# Side-chain changes in a minibinder against CheW

The surface covered by the binder lay mainly on the β-strands of CheW, a purine-binding chemotaxis protein from Desulfolutivibrio. It combined hydrophobic side chains, exposed backbone and charged groups, with a short helix and a loop alongside. The binder was an 88-residue chain that presented two helices to this surface. All structures and outcomes described here were computed, and none was measured experimentally.

Target sequence: MLFVVFTADGNRYALPVGCVREITPVVVFREFPGAPGYVRGIMNYRGEVAPVIDLTVLLAGRPSRRLLSTRIIVTDHAGADGQAHALGLVAEQVTDTAMAAPGDVQPPGIEVESAPYLTGLILDRQGLVQVVDPARILPMSLRETLFCAAREAPEAREAPEAADAP

Starting binder sequence: GKEEKERKEKREKLLEILDKYFSFYMHIALKILRDKEKGEFDKEEIRKFLLNFLNFLEEFEEFEDDFEEVIKDFKNLFKFMSRLLRAR

Co-folded model of the target and the binder:
């Protein structure tokens, strides 16, 4: 299995490539009142309104910095209606990869109740990497609210496409 | 003064351009990851692309005074893509 790796406060974290739809620049967010602090708001993603989570807030207790390597990792989620919905994850230093056989992903080394989104551990040549499951970040009730609101929003402008280059 | 304002505006425009290039190379890096996972990986095509990326980086090293962190981010992305060529 291949993973995208990012870093928060010197700790390495991974997302399976299979759940990643796209990695985009950070865009302007609209705030969503009443959401937990790690929910930055909603964004327009290719005409779809999508919730945005700041993983640096979630994992390190501070907002993501405006680095060039700070990106939005767009992931797929199954909604209550059985359709795939976009979820944006802001992460710093999205500049690495990891590989592990499925049997080599170890159980998490921390209490699941305090961080249910940390679902596995990989040990590679660079050290420890913690696997994040984006589907476990939001409580069930908040998922329904945020994805329901995203569906009902008027058509939004498309997300920026990749930059032109040779 | 006026000179400092113009230099700040020029720097901001360059950072916007660099962000577009970073987004482009990140898009390609993710595509390569997916192709590798599917067994559709073409090492020679990726090698040619990395040579173009390296030429891009060399052009910016001449103007590096204020952009060390940006260039570090691009170099880390280049290393990311280069590791994919070492696949077994």
């Amino acid at each position: 299995m291949l993973f995208v790796v990012f870093t928060a406060d010197g700790n390495r974290y991974a997302l399976p490539v299979g759940c990643v739809r796209e990695i985009t620049p950070v865009v302007v967010f609209r705030e969503f009142p009443g959401a937990p602090g790690y929910v930055r708001g909603i964004m327009n993603y290719r005409g779809e309104v999508a919730p945005v989570i700041d993983l640096t807030v979630l994992l390190a207790g501070r907002p993501s910095r405006r680095l060039l390597s700070t990106r939005i990792i767009v992931t797929d989620h199954a909604g209550a209606d059985g359709q795939a919905h976009a979820l944006g994850l802001v992460a710093e230093q999205v500049t690495d990869t990891a590989m592990a056989a499925p049997g080599d992903v170890q159980p998490p080394g921390i209490e699941v109740e305090s961080a249910p989104y940390l679902t596995g551990l990989i040990l590679d040549r660079q050290g420890l990497v913690q696997v994040v499951d984006p589907a476990r970040i939001l409580p069930m009730s908040l998922r329904e609210t945020l994805f329901c609101a995203a569906r009902e929003a008027p058509e939004a402008r498309e997300a920026p496409e990749a930059a032109d280059a040779p | 003064g006026k000179e400092e304002k113009e230099r700040k505006e020029k720097r901001e425009k360059l950072l916007e351009i660099l962000d577009k290039y970073f987004s482009f190379y990140m898009h390609i890096a993710l595509k390569i990851l997916r192709d590798k996972e599917k067994g559709e990986f073409d090492k020679e095509e990726i090698r040619k692309f990395l040579l173009n990326f390296l030429n891009f980086l060399e052009e910016f090293e001449e103007f590096e005074d204020d952009f060390e962190e940006v260039i570090k981010d691009f170099k880390n992305l280049f290393k990311f893509m280069s590791r994919l060529l070492r696949a077994r």

Each candidate was built from, and compared with, the parent, meaning the best design up to that point. All changes refer to binder residues.

## The Leu68 loop and the first helix

In the p.Phe74Asp candidate, predicted binding was far weaker than in the parent. Phe74, in the second helix, had packed against target Leu68, and with aspartate there the complex could not be modelled reliably. A short, charged side chain probably made a poor partner for leucine and may also have disturbed the binder's own packing.

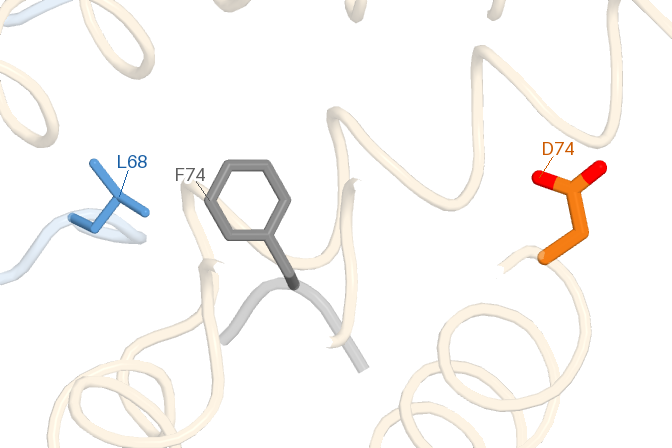
The p.Phe74Asp change is overlaid on the parent's pose beside target Leu68, with the old side chain gray, the new one orange and the target blue. Only one of the repeated predictions is pictured each time, with dashes for its possible hydrogen bonds; some don't hold up in repeat predictions, and the text doesn't count them.

The p.Phe24Leu/p.Leu30Asn/p.Val70Ile candidate was predicted to come out far behind the parent. In the first helix, Phe24 had rested on target Ala165 and Pro166, and Leu30 on target Val20, Glu22 and Ile23. Val70, in the second, had only grazed target Leu68. No dependable binding arrangement emerged. A polar amide in place of Leu30 was a plausible cause, although the changes were not separated.

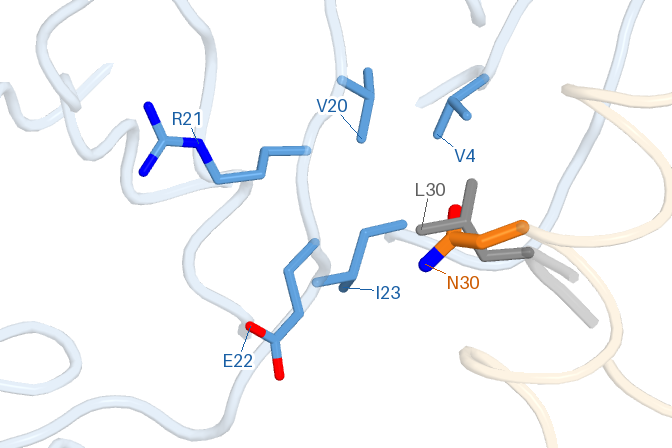
The p.Leu30Asn change is overlaid on the parent's pose near target Val20, Glu22 and Ile23.

As for p.Leu18Thr/p.Asp19Arg/p.Tyr21Pro, all in the first helix, the modelled binder ended up binding far worse. Leu18 had just brushed target Leu68, Asp19 had packed on that leucine and formed a salt bridge with target Arg71, and Tyr21 had met target Pro166. The candidate's placement was uncertain. Arginine may have been repelled by Arg71, and proline, which lacks a backbone amide hydrogen, may have broken the helix.

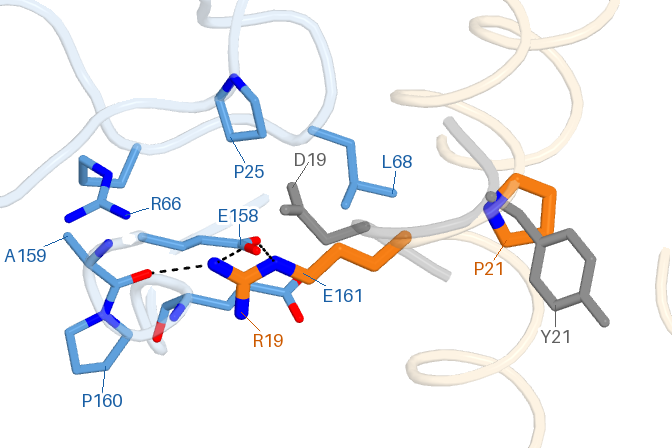
The p.Asp19Arg and p.Tyr21Pro changes are shown with target residues including Pro25, Arg66 and Leu68.

Once p.Leu18Pro/p.Met26Phe/p.Glu37Arg was introduced, the binder was expected to hold the target far more loosely. Within the first helix, Met26 had packed on target Ile23 and Val94, while Leu18 lightly touched target Leu68 and Glu37 skimmed target Met1, Leu2, Val17 and Gly18. The model settled on no credible complex. A helical proline, a rigid ring replacing flexible methionine, or the charge reversal could each have contributed.

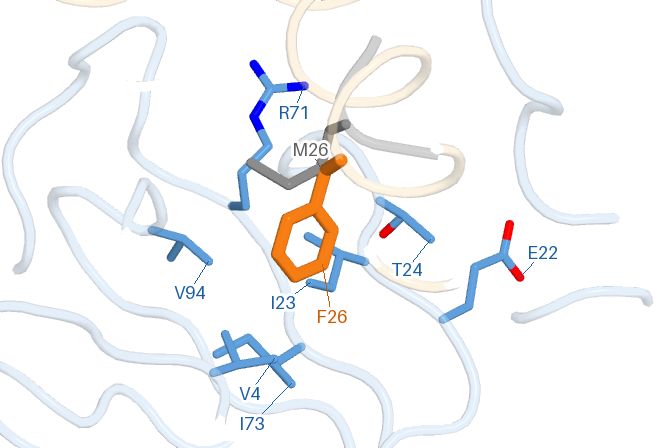
The p.Met26Phe change is overlaid on the parent's pose near target Ile23, Arg71 and Val94.

With p.Leu33Gly, the computed association was far weaker than the parent's. Leu33, in the first helix, had covered target Leu2 and Val17, and its replacement left no reliable pose. Glycine offers no side chain for such a hydrophobic patch and also destabilizes helices, so both effects may have mattered. The starting design remained the parent.

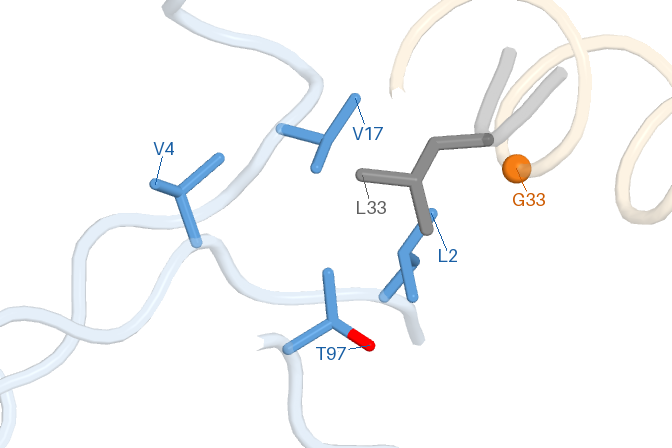
The p.Leu33Gly change is shown with target Leu2, Val4, Val17 and Thr97.

## The Asp96 and Glu22 strands

The p.Arg83Lys candidate came out ahead of the parent in the prediction. Arg83, late in the second helix, had formed a salt bridge with target Asp96. Lysine preserved it, packed against target Thr97 and hydrogen-bonded to that residue's backbone. Elsewhere, binder Glu37 gained packing on target Leu2, and binder Phe24 lost target Ala165. The slimmer cation apparently fitted the strand better, and this candidate became the parent.

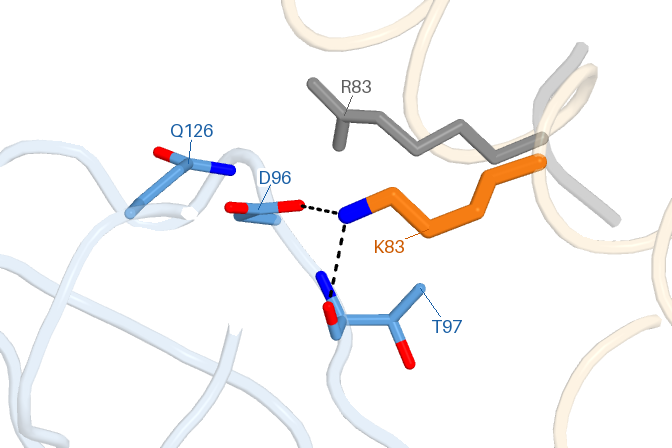
The p.Arg83Lys change is shown with target Asp96, Thr97 and Gln126.

For p.Phe74Leu/p.Lys83Pro/p.Ala87Ser, predicted binding was far worse. The changes replaced the ring against target Leu68, the lysine engaging target Asp96 and Thr97, and a terminal loop alanine that scarcely reached target Met99. No trustworthy pose resulted. Proline could not supply the salt bridge and probably distorted the second helix, so the result said little about leucine at binder position 74.

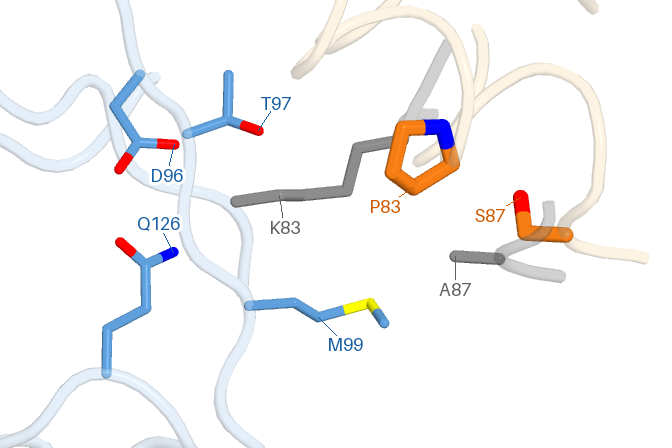
The p.Lys83Pro and p.Ala87Ser changes are shown with target Asp96, Thr97 and Met99.

With p.Ser23Asp/p.His27Lys/p.Arg34Lys in the first helix, the modelled binder held the target more tightly. Binder Ser23 had hydrogen-bonded to target Arg71, whereas aspartate packed on target Pro25 instead. His27 had made no lasting contact in the parent, but lysine formed a salt bridge with target Glu22 and a hydrogen bond to the backbone of target Ile23. Lys34 kept arginine's hydrogen bonds to the backbone of target Val20 and Arg21. The new charge pair offered a likely, though not isolated, explanation. All three changes were carried forward.

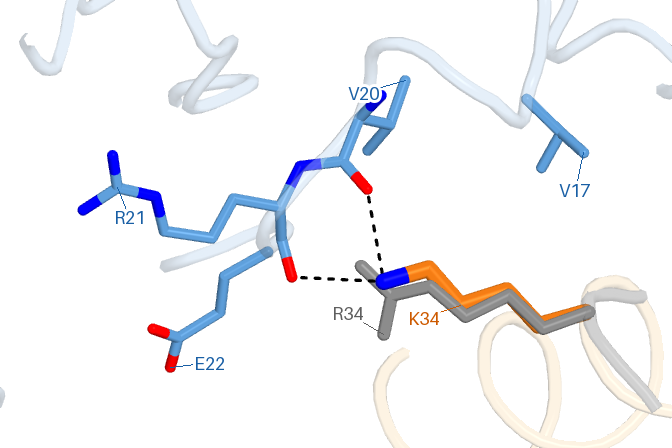
The p.Arg34Lys change is shown with target Val17, Val20, Arg21 and Glu22.

In the p.Asp19Leu/p.Lys27Glu/p.Glu37Asp candidate, the predicted interaction was far weaker than in the parent, and the binder's position was unresolved. Asp19 and Lys27 had paired with target Arg71 and Glu22, respectively, and Glu37 had packed on target Leu2 and Val17. The changes neutralized one charge, reversed another and shortened the third side chain. Giving up both salt bridges probably contributed.

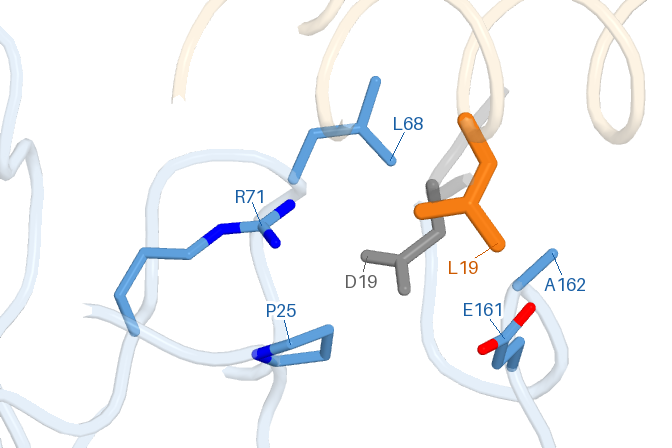
The p.Asp19Leu change is shown with target Pro25, Leu68 and Arg71.

## The N-terminal strand and the second helix

The p.Glu37Lys candidate was predicted to fall behind the parent. Glutamate had lain against target Leu2 and Val17, whereas lysine found no stable contact. Binder Lys34 lost its hydrogen bond to the backbone of target Arg21 but gained packing on target Val17. Binder Leu84 reached target Thr97, and binder Lys83 no longer lay close to the like charge of target Arg12. Those gains evidently did not compensate, perhaps because another cation near binder Lys34 unsettled this end of the helix.

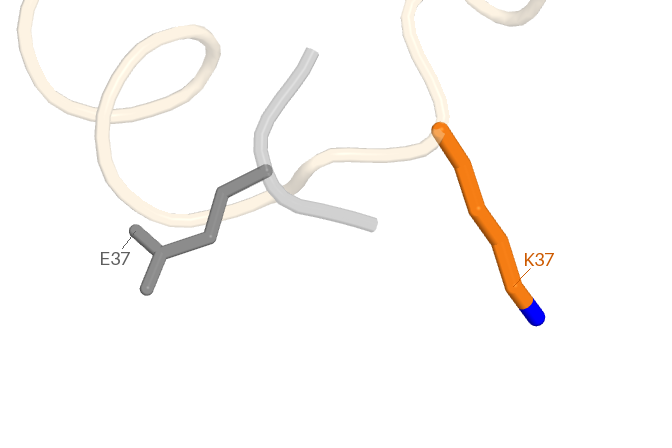
The p.Glu37Lys change is shown with the parent overlaid on the new pose and no target residue near enough to draw.

As for p.Leu77Ile, the binder was computed to bind worse. Both side chains made only glancing contact with target Thr95, so direct contacts did not explain the result. One turn away, however, binder Asp73 lost its packing on target Leu68 and its hydrogen bond to the backbone of target Ser69. The β-branched isoleucine may have slightly altered how the second helix sat.

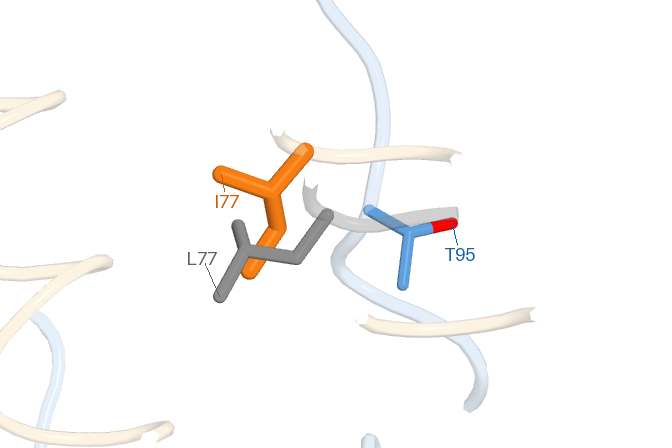
The p.Leu77Ile change is shown with target Thr95.

Once p.Leu33Ala/p.Lys34Ile/p.Phe80His was in place, the expected hold on the target was far looser, with no convincing complex. Leu33 had covered target Leu2 and Val17, Lys34 had bonded to the backbone of target Val20 and Arg21, and Phe80 had spanned target Thr95, Asp96 and Thr97. Alanine offered less surface, isoleucine no side-chain hydrogen-bond donor, and histidine a smaller, more polar ring. Their separate effects were unknown.

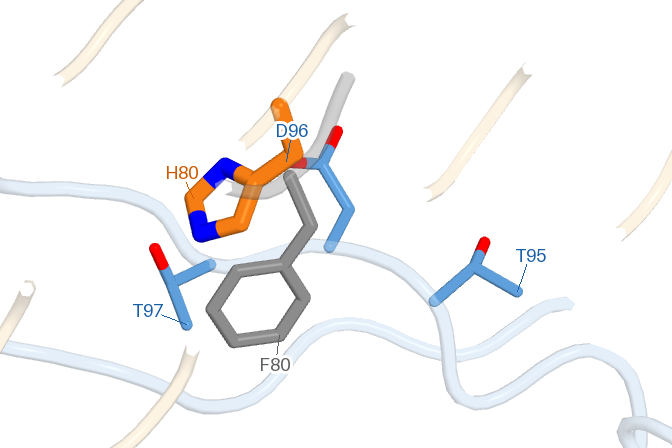
The p.Phe80His change is shown with target Thr95, Asp96 and Thr97.

In the p.Tyr21Ile/p.Tyr25Met/p.Phe80Lys candidate, modelled binding was far weaker than in the parent. Neither first-helix position made persistent target contact before or after. Lys80 packed on target Asp96 and formed a salt bridge with it, but missed the flanking threonines that phenylalanine had covered. Binder Phe22 lost target Leu68, and binder Lys27 and Leu30 lost target Ile23, although binder Leu33, Lys34 and Asp73 gained packing. The salt bridge may have been a poor exchange for the ring, or the tyrosines may have supported the fold.

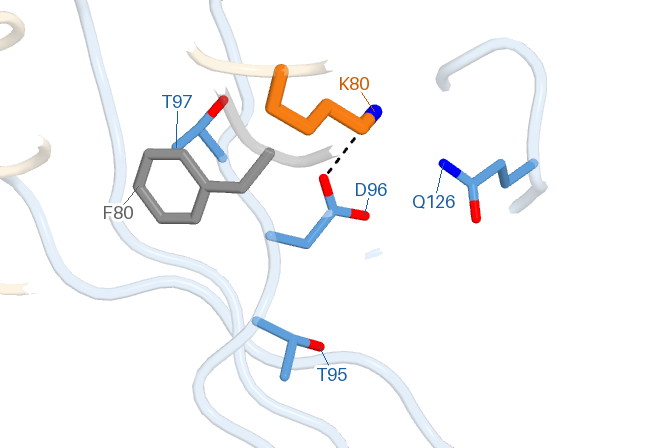
The p.Phe80Lys change is shown with target Thr95, Asp96 and Thr97.

The p.Glu37Met/p.Asp73Phe/p.Asn76Thr candidate finished far behind the parent in the prediction. Met37 met target Gly18 instead of Leu2 and Val17, while Thr76 kept asparagine's packing on target Thr95. Asp73 had packed on target Leu68 and Ser69 and hydrogen-bonded to the serine's side chain and backbone, whereas phenylalanine made no sustained contact. The binder shifted, Met26 lost target Val94, and Lys27 and Leu30 lost target Ile23. Removal of the polar anchor at binder position 73 was one plausible cause.

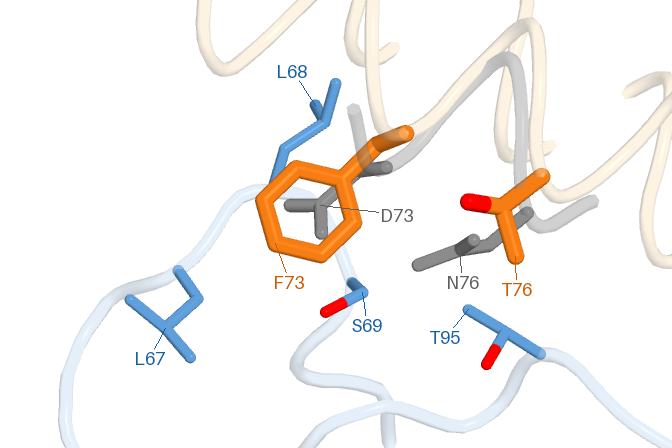
The p.Asp73Phe and p.Asn76Thr changes are shown with target Leu67, Leu68, Ser69 and Thr95.

With p.Leu33Met/p.Asn76Lys/p.Ala87Met, the binder was predicted to bind better. Met33 kept leucine's contacts with target Leu2 and Val17 and extended to Phe3 and Val4. Lys76 still packed on target Thr95 and added a hydrogen bond to target Gln93. Where alanine had hardly touched target Met99, Met87 packed on target Leu2, Thr97, Ala98 and Met99, and binder Leu84 also gained target Thr97. Longer, flexible side chains appeared to cover these strands more fully, although no single change could be credited. All three were retained.

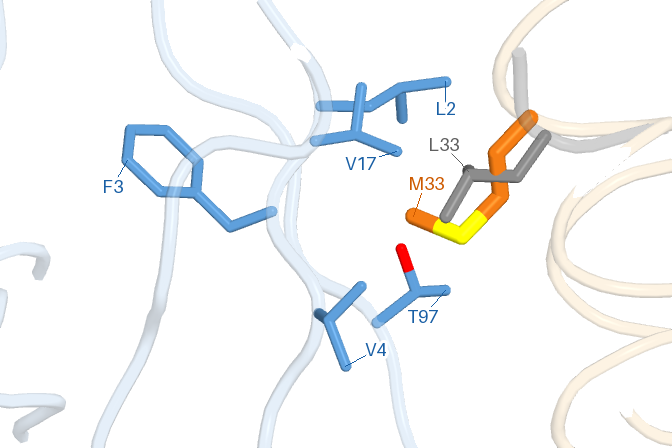
The p.Leu33Met change is shown with target Leu2, Phe3, Val4, Val17 and Thr97.

## The whole interface

The best design carried p.Ser23Asp/p.His27Lys/p.Leu33Met/p.Arg34Lys/p.Asn76Lys/p.Arg83Lys/p.Ala87Met. It was predicted to bind far better than the starting design, with a confidently modelled interface.

Final binder sequence: GKEEKERKEKREKLLEILDKYFDFYMKIALKIMKDKEKGEFDKEEIRKFLLNFLNFLEEFEEFEDDFEEVIKDFKKLFKFMSKLLRMR

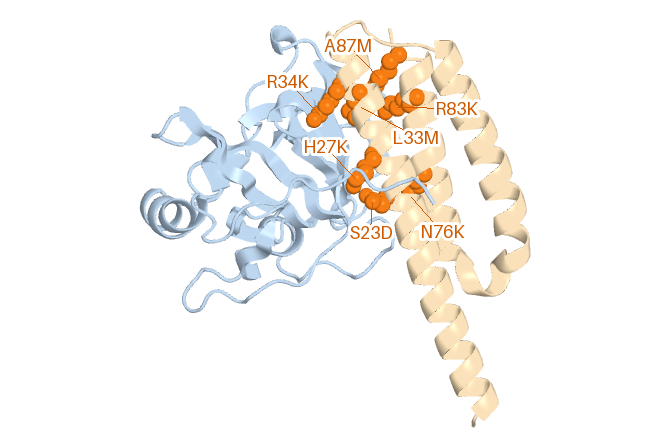
The final complex is shown with the target pale blue, the binder pale orange and side chains that differ from the start as orange spheres.

The predictions favored broad hydrophobic coverage: binder Met33 and Met87 around target Leu2, Met26 and Leu30 over target Ile23, Phe22 and Phe74 against target Leu68, and Phe80 along target Thr95 to Thr97. They also favored complementary charges, with binder Asp19 facing target Arg71, Lys27 facing target Glu22 and Lys83 facing target Asp96. Binder Lys34, Glu37, Asp73 and Lys76 added hydrogen bonds, largely to exposed target backbone.

Single changes argued against aspartate at binder position 74, glycine at 33, lysine at 37 and isoleucine at 77. Combined changes suggested, less firmly, avoiding helical prolines, reversed salt-bridge charges, polar replacements for binder Leu30 or Phe80, and hydrophobic replacements for binder Lys34 or Asp73.